Engineer: How does a binder grip helices whose few greasy side chains lie among many charged ones? That is the problem posed by the flagellar protein FliJ from Rhodospirillales.

The target sequence is: MASKRGLPTLIRLHQRVLDEKRRMLAELEQLRAEFDHKILMLDAEIERERLTTTGSAEALRQFTAYLAGARQRRATMQQTIDELAPKIEAAANAVASAFQDVKRYEIAVEMKQRQRKAAEAQAEQADLDEVAIVQHRRRRP

The starting minibinder is: DEDEDEDEDEDDEEREIIDKIFEILFGKLLPLERGIRFRIAKLKAKLEEAVEEGSPDVPEIIDAIVDLMIALQEVREMKDILINIYLKLLQ

Backbone model:
Amino acid sequence: MASKRGLPTLIRLHQRVLDEKRRMLAELEQLRAEFDHKILMLDAEIERERLTTTGSAEALRQFTAYLAGARQRRATMQQTIDELAPKIEAAANAVASAFQDVKRYEIAVEMKQRQRKAAEAQAEQADLDEVAIVQHRRRRP
Amino acid sequence: DEDEDEDEDEDDEEREIIDKIFEILFGKLLPLERGIRFRIAKLKAKLEEAVEEGSPDVPEIIDAIVDLMIALQEVREMKDILINIYLKLLQ
């Protein structure tokens, strides 16, 4: 049994599990942020195209065709964000669960330390009591 | 004499375990980790292309990325466990 060193080692292993869950969450959030940024840039592009369009029938027809394509790209970017949302939620739940595991092991280490110190104190008191008994017997020959 | 033979057998057995762990770490787990990271990067690039094209494959690409991220976590967890055992045996 690795009782002396097993629990601190388990804390480090569970801390590394927590770190891996945090890394995955951060990567998914970064991926979502990239598509959020792409939507912002596309919306700015659409507005620039709207403002520079002349009133001629040919220019309006060209803008209408551009806008249809831009709206389709925007919808696909939004779909990507929507698909990422439940994955991010699952990753966040995994982080919360891993954090609770780390705390559970930290509490177990603290409880074991208190139990060991209490046992050491009881053993030391028993030794002191025995010494007093031996000294009393020697004084009463 | 049997105590000396048992000590020599235990040392040889421990050295064989250390060698096996080294082979698993550097011969199997490290290449696997690198391969998974490479494939995730390729799938992220494929995802960007699929979004630009309006492809219906976006959900499947996201699922593949997530599955590989989970596999990568599992490989790293195994690697961390073996590294800890390896370092302890070298003390």

Analyst: It has to cover the nonpolar patches while accommodating the charges around them. All structures and binding effects here are computed, and none of these binders has been made or tested. Each mutant is built from and compared with the reference, the best design so far.

Engineer: What does G54K/I62L/D63N/R76Q do?

Analyst: It is predicted to bind far worse. In the reference, loop residue G54 grazes target T76. On the binder's second helix, I62 rests against target T80, E83, L84 and K87, while D63 and R76 form salt bridges with target K87 and E20, respectively. The mutant has no reliable pose, so the cause is unresolved.

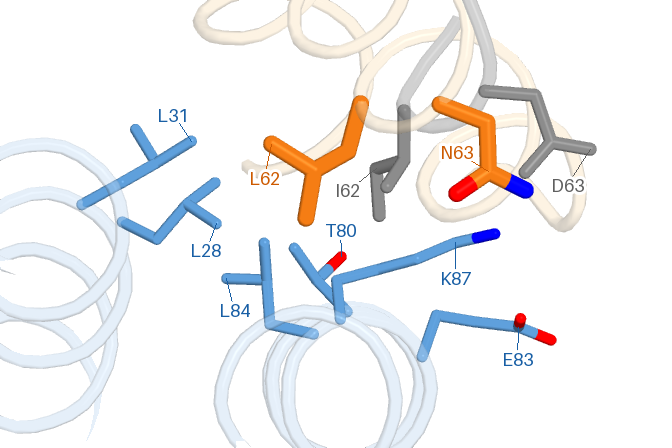
I62L and D63N near target T80, E83, L84 and K87, with old side chains gray, new ones orange and target residues blue. Dashes in these pictures mark polar contacts in a single prediction; the text goes by what most predictions agree on, which may be fewer bonds.

Engineer: And E52N/D63Y?

Analyst: Predicted affinity decreases sharply. Binder E52 only brushes target R73, whereas D63 pairs with target K87. Tyrosine cannot supply that charge, which may matter, but no dependable complex is available to separate the substitutions.

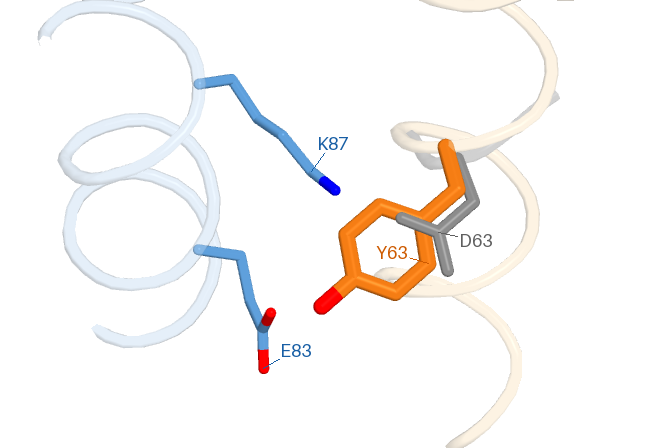
D63Y beside target E83 and K87.

Engineer: What about G54Q/V58I?

Analyst: This mutant is predicted to bind better and becomes the reference. Where glycine hardly reached the target, glutamine lies against target Q72 and T76. Binder I58 touches target T80, as valine did. Both larger side chains may fill space at this end of the interface, though neither earns the credit alone.

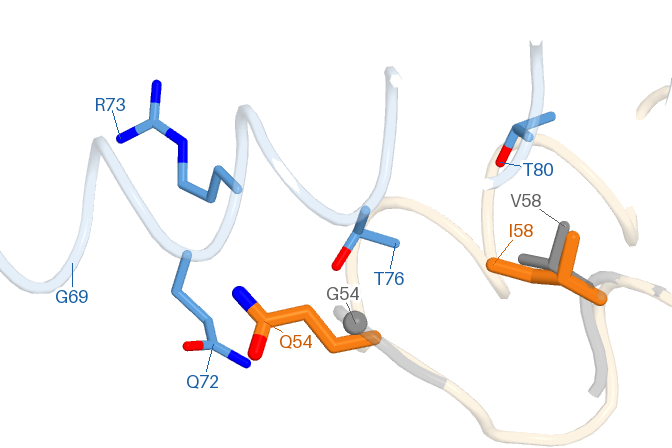
G54Q and V58I with target Q72, T76 and T80.

Engineer: How does E48L/Q54N fare?

Analyst: It is predicted to be tolerated, with no clear gain, so the reference stays. On the binder's first helix, L48 removes a negative charge near target E34 and meets target F35. The shorter N54 hydrogen-bonds to target T76 but gives up target Q72. Gains and losses may cancel.

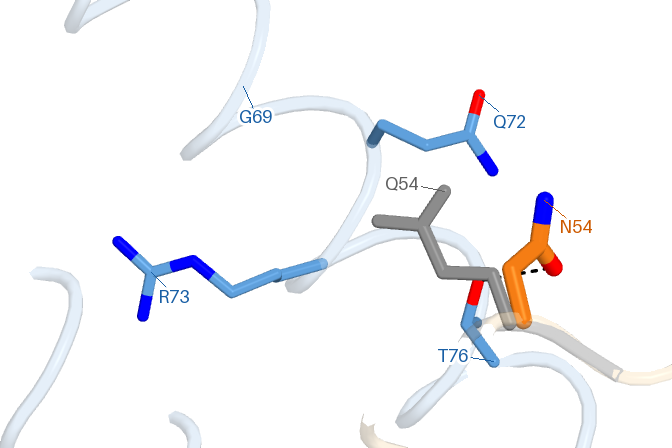
Q54N near target Q72, R73 and T76.

Engineer: What happens with Q54E/I62K?

Analyst: It is expected to be a much weaker binder, and its placement is uncertain. Binder Q54 was a neutral partner for target Q72 and T76, and I62 sat against target E83, L84 and K87. Burying charge at either spot could be costly, because charged groups resist giving up water.

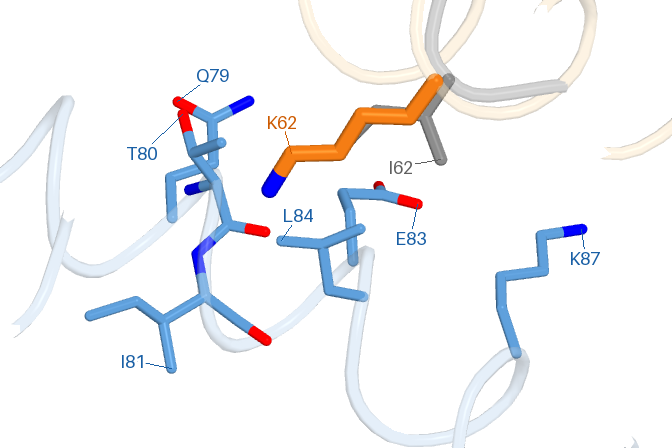
I62K among target T80, E83, L84 and K87.

Engineer: And E48N/V51I/Q54Y/D63S?

Analyst: The set is predicted to destabilize the complex greatly. Binder N48 has no steady partner, and S63 loses the salt bridge to target K87. Residue 51 trades target M77 and T80 for K38, while residue 54 moves from target Q72 and T76 to R73 and M77. Binder L47 also leaves target L31, F35 and T80, suggesting that the binder shifts into a poorer fit.

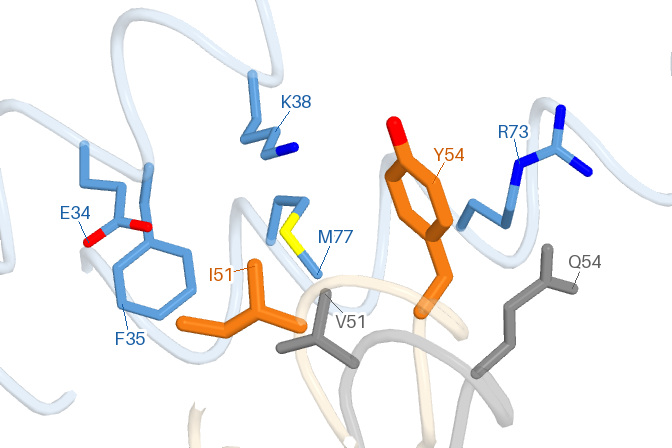
V51I and Q54Y with target F35, K38, R73 and M77.

Engineer: What comes of P59F/R76Y?

Analyst: It is predicted to be severely damaging. Binder P59 touched target E83, and R76 paired with target E20. Aromatic rings may fit poorly beside these acids, but without a trustworthy pose that remains a guess.

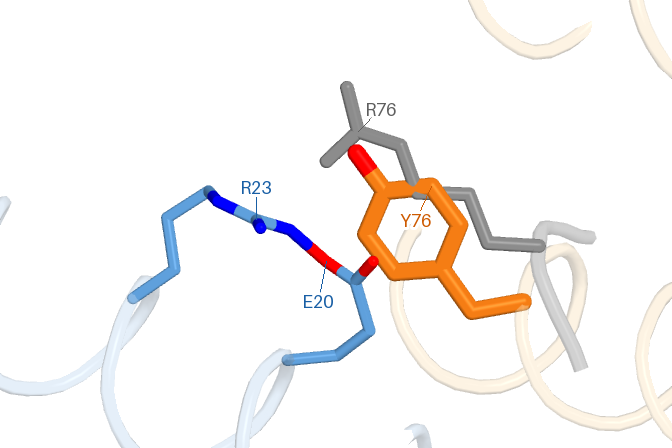
R76Y beside target E20 and R23.

Engineer: How about L47I/R76K?

Analyst: Predicted affinity decreases steeply. Binder K76 keeps the salt bridge to target E20. I47, however, reaches only target F35, where leucine also reached L31 and T80. Binder V51 loses target T80 too, and Q54 loses target T76. Branching nearer the backbone at 47 may disturb this cluster, although the lysine could contribute.

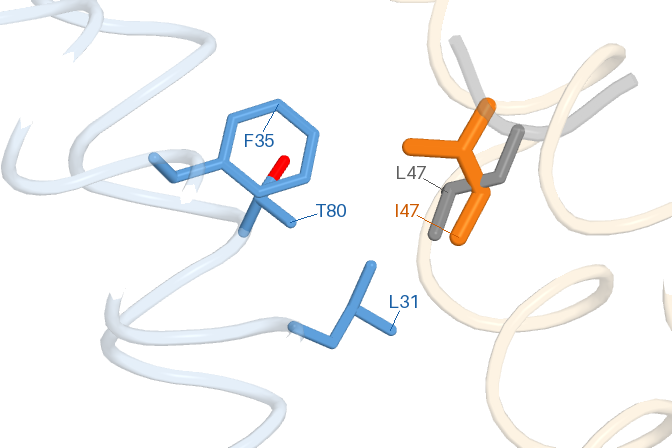
L47I with target L31, F35 and T80.

Engineer: What does E48A/Q54G/I58A/Q73L give?

Analyst: A far weaker binder is expected, with no convincing pose. The smaller residues trim side chains that sat near target E34, Q72, T76 and T80. Leucine also cannot reproduce binder Q73's hydrogen bonds to target K21 and the E20 backbone. Several losses may add up.

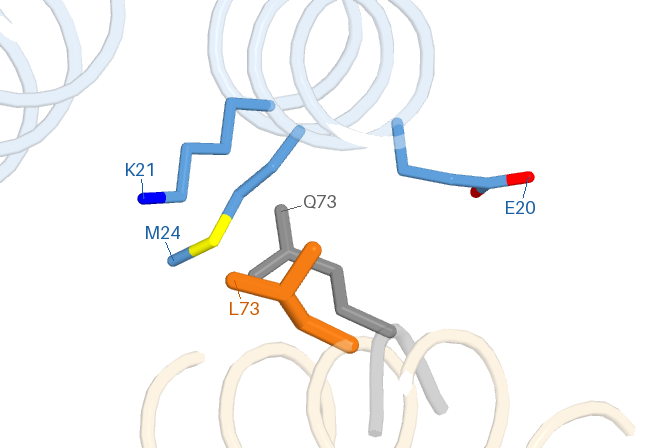
Q73L near target E20, K21 and M24.

Engineer: And R76N/Q91K?

Analyst: Predicted affinity is about unchanged, and the reference is kept. Binder N76 replaces the salt bridge to target E20 with a hydrogen bond and removes a positive charge near target R23. At the binder's tip, K91 exchanges a hydrogen bond to target R5 for a like-charge encounter. The salt bridge at 76 appears dispensable here.

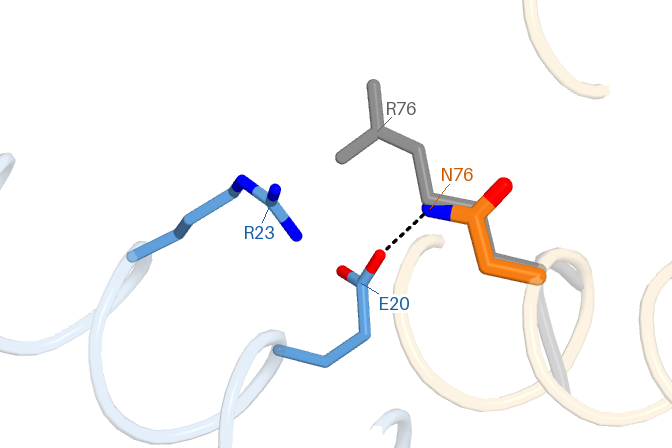
R76N beside target E20 and R23.

Engineer: What is the effect of I70P/N84V?

Analyst: It is predicted to bind much worse. Binder I70 covered target M24, and N84 skimmed target L13 and R16; neither replacement holds a steady contact. Binder K44 loses its salt bridge to target E27, and Q73 its bond to the target E20 backbone, although binder D80 gains a salt bridge to target R16. Proline lacks a backbone hydrogen-bond donor and plausibly distorts the helix.

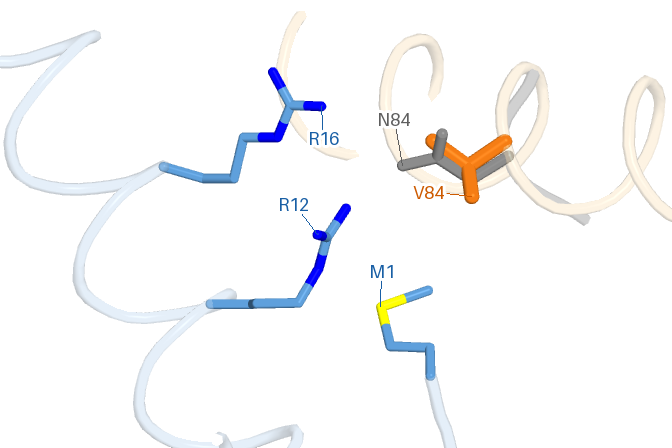
N84V with target M1, R12 and R16.

Engineer: How does I58T/V66I/Q73T/D80L do?

Analyst: These substitutions are predicted to be highly damaging. All alter contacts of the binder's second helix: I58 with target T80, V66 with target K87, Q73 with target E20, K21 and M24, and D80 with target R16. The mutant cannot be placed reliably, so contacts single out no culprit.

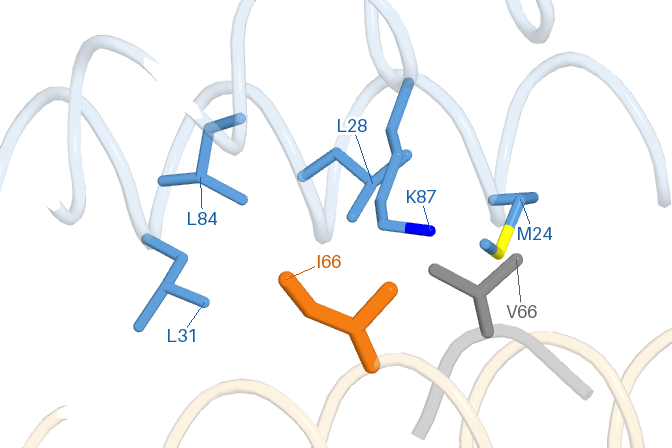
V66I among target L28, L31, L84 and K87.

Engineer: What about L47M/E48K/Q73L/D80S?

Analyst: It is predicted to destabilize the complex severely, leaving no credible pose. Lysine could in principle complement target E34. But the binder also loses Q73's hydrogen bonds, reshapes the side chain against target L31, F35 and T80, and shortens the one against target R16, which may outweigh any benefit.

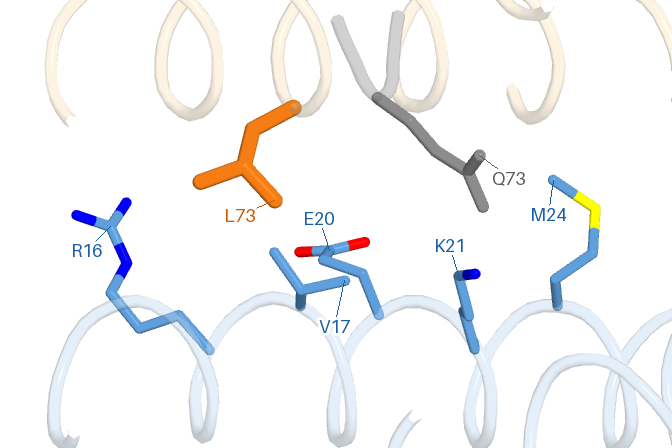
Q73L with target V17, E20, K21 and M24.

Engineer: And Q54E/D63N/D80L/Q91N?

Analyst: There is a large decrease in predicted affinity. The binder loses acids facing target K87 and R16, gains one where Q54 met target Q72 and T76, and shortens its hydrogen-bond partner for target R5. Poorer charge matching is possible, but the new geometry is undetermined.

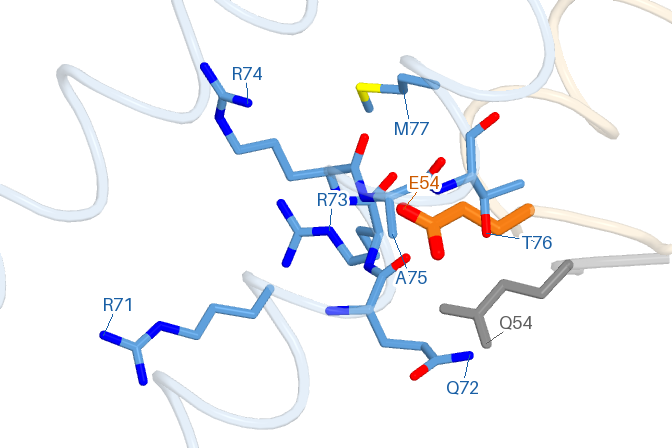
Q54E near target Q72, R73 and T76.

Engineer: What happens with E48R/M69L/E77V/N84Y?

Analyst: Predicted affinity increases, and this mutant becomes the reference. Binder R48 turns a like-charge pairing with target E34 into a salt bridge. L69 keeps methionine's contacts with target M24, E27 and L28. V77 retains target V17 and adds E20, while Y84 leans on target R12, where asparagine only skimmed L13 and R16. Better charge matching and broader packing probably help, but their shares cannot be separated.

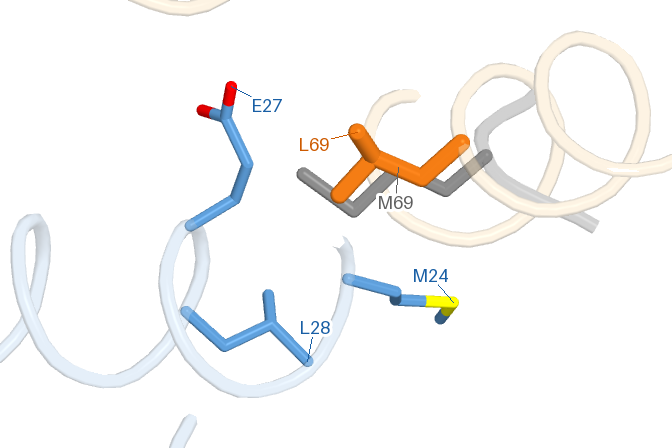
M69L with target M24, E27 and L28.

Engineer: How does Q54N/I58V/P59A/L69I compare?

Analyst: It is predicted to bind worse and is not carried forward. Binder N54 keeps target Q72 and hydrogen-bonds to T76, and A59 still touches target E83. However, residue 58 slips from target T80 to Q79, residue 69 loses target L28, and V77 loses target E20. Contacts gained elsewhere, including binder I62 with target T80, apparently do not compensate.

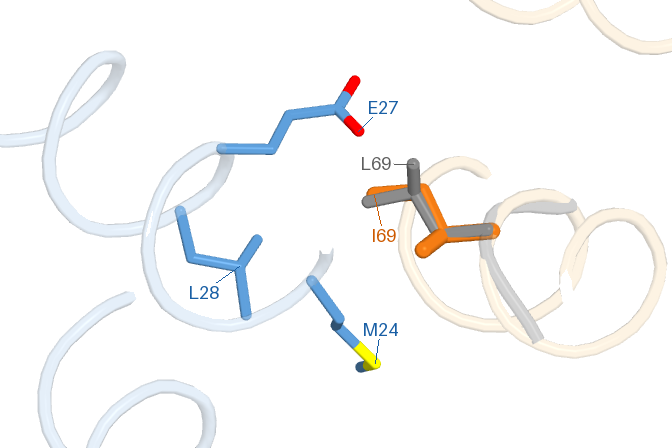
L69I with target M24, E27 and L28.

Engineer: Which design is best overall?

Analyst: The one carrying E48R/G54Q/V58I/M69L/E77V/N84Y. It is expected to be a stronger binder than the start, and its interface is modelled with confidence.

Its sequence is: DEDEDEDEDEDDEEREIIDKIFEILFGKLLPLERGIRFRIAKLKAKLREAVEEQSPDIPEIIDAIVDLLIALQEVRVMKDILIYIYLKLLQ

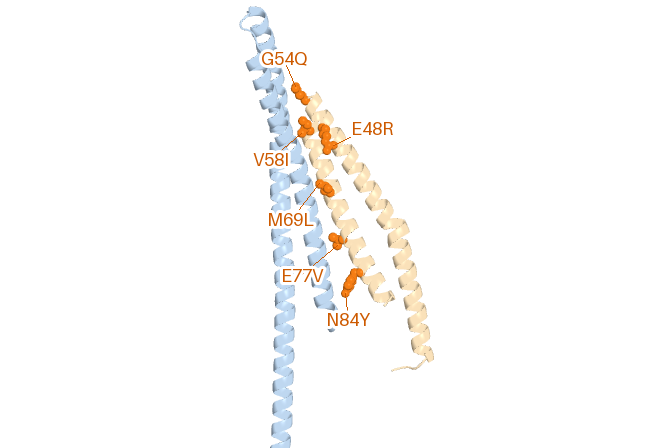
The whole final complex, with the target pale blue, the binder pale orange and side chains that differ from the start as orange spheres.

Engineer: So what does this target want from a binder?

Analyst: The predictions favor a well-fitted nonpolar strip: binder L47 and V51 against target F35, I58 against target T80, I62 against target L84, L69 and I70 around target M24, and V77 and I81 against target V17 and L13. Near the ends, they favor a neutral amide at binder position 54 and accommodate tyrosine at 84.

Around that strip, the favored design pairs binder K44, R48 and D63 with target E27, E34 and K87, respectively. It keeps Q73 for hydrogen bonding and D80 beside target R16, while position 76 can meet target E20 with arginine or, apparently, asparagine.

The predictions disfavor mutants that put charge at binder 54 or 62, isoleucine at 47 or 69, or proline at 70, and those that replace D63, Q73 or D80. Each of those substitutions comes with others, so treat them as risks to avoid whose individual costs are unknown.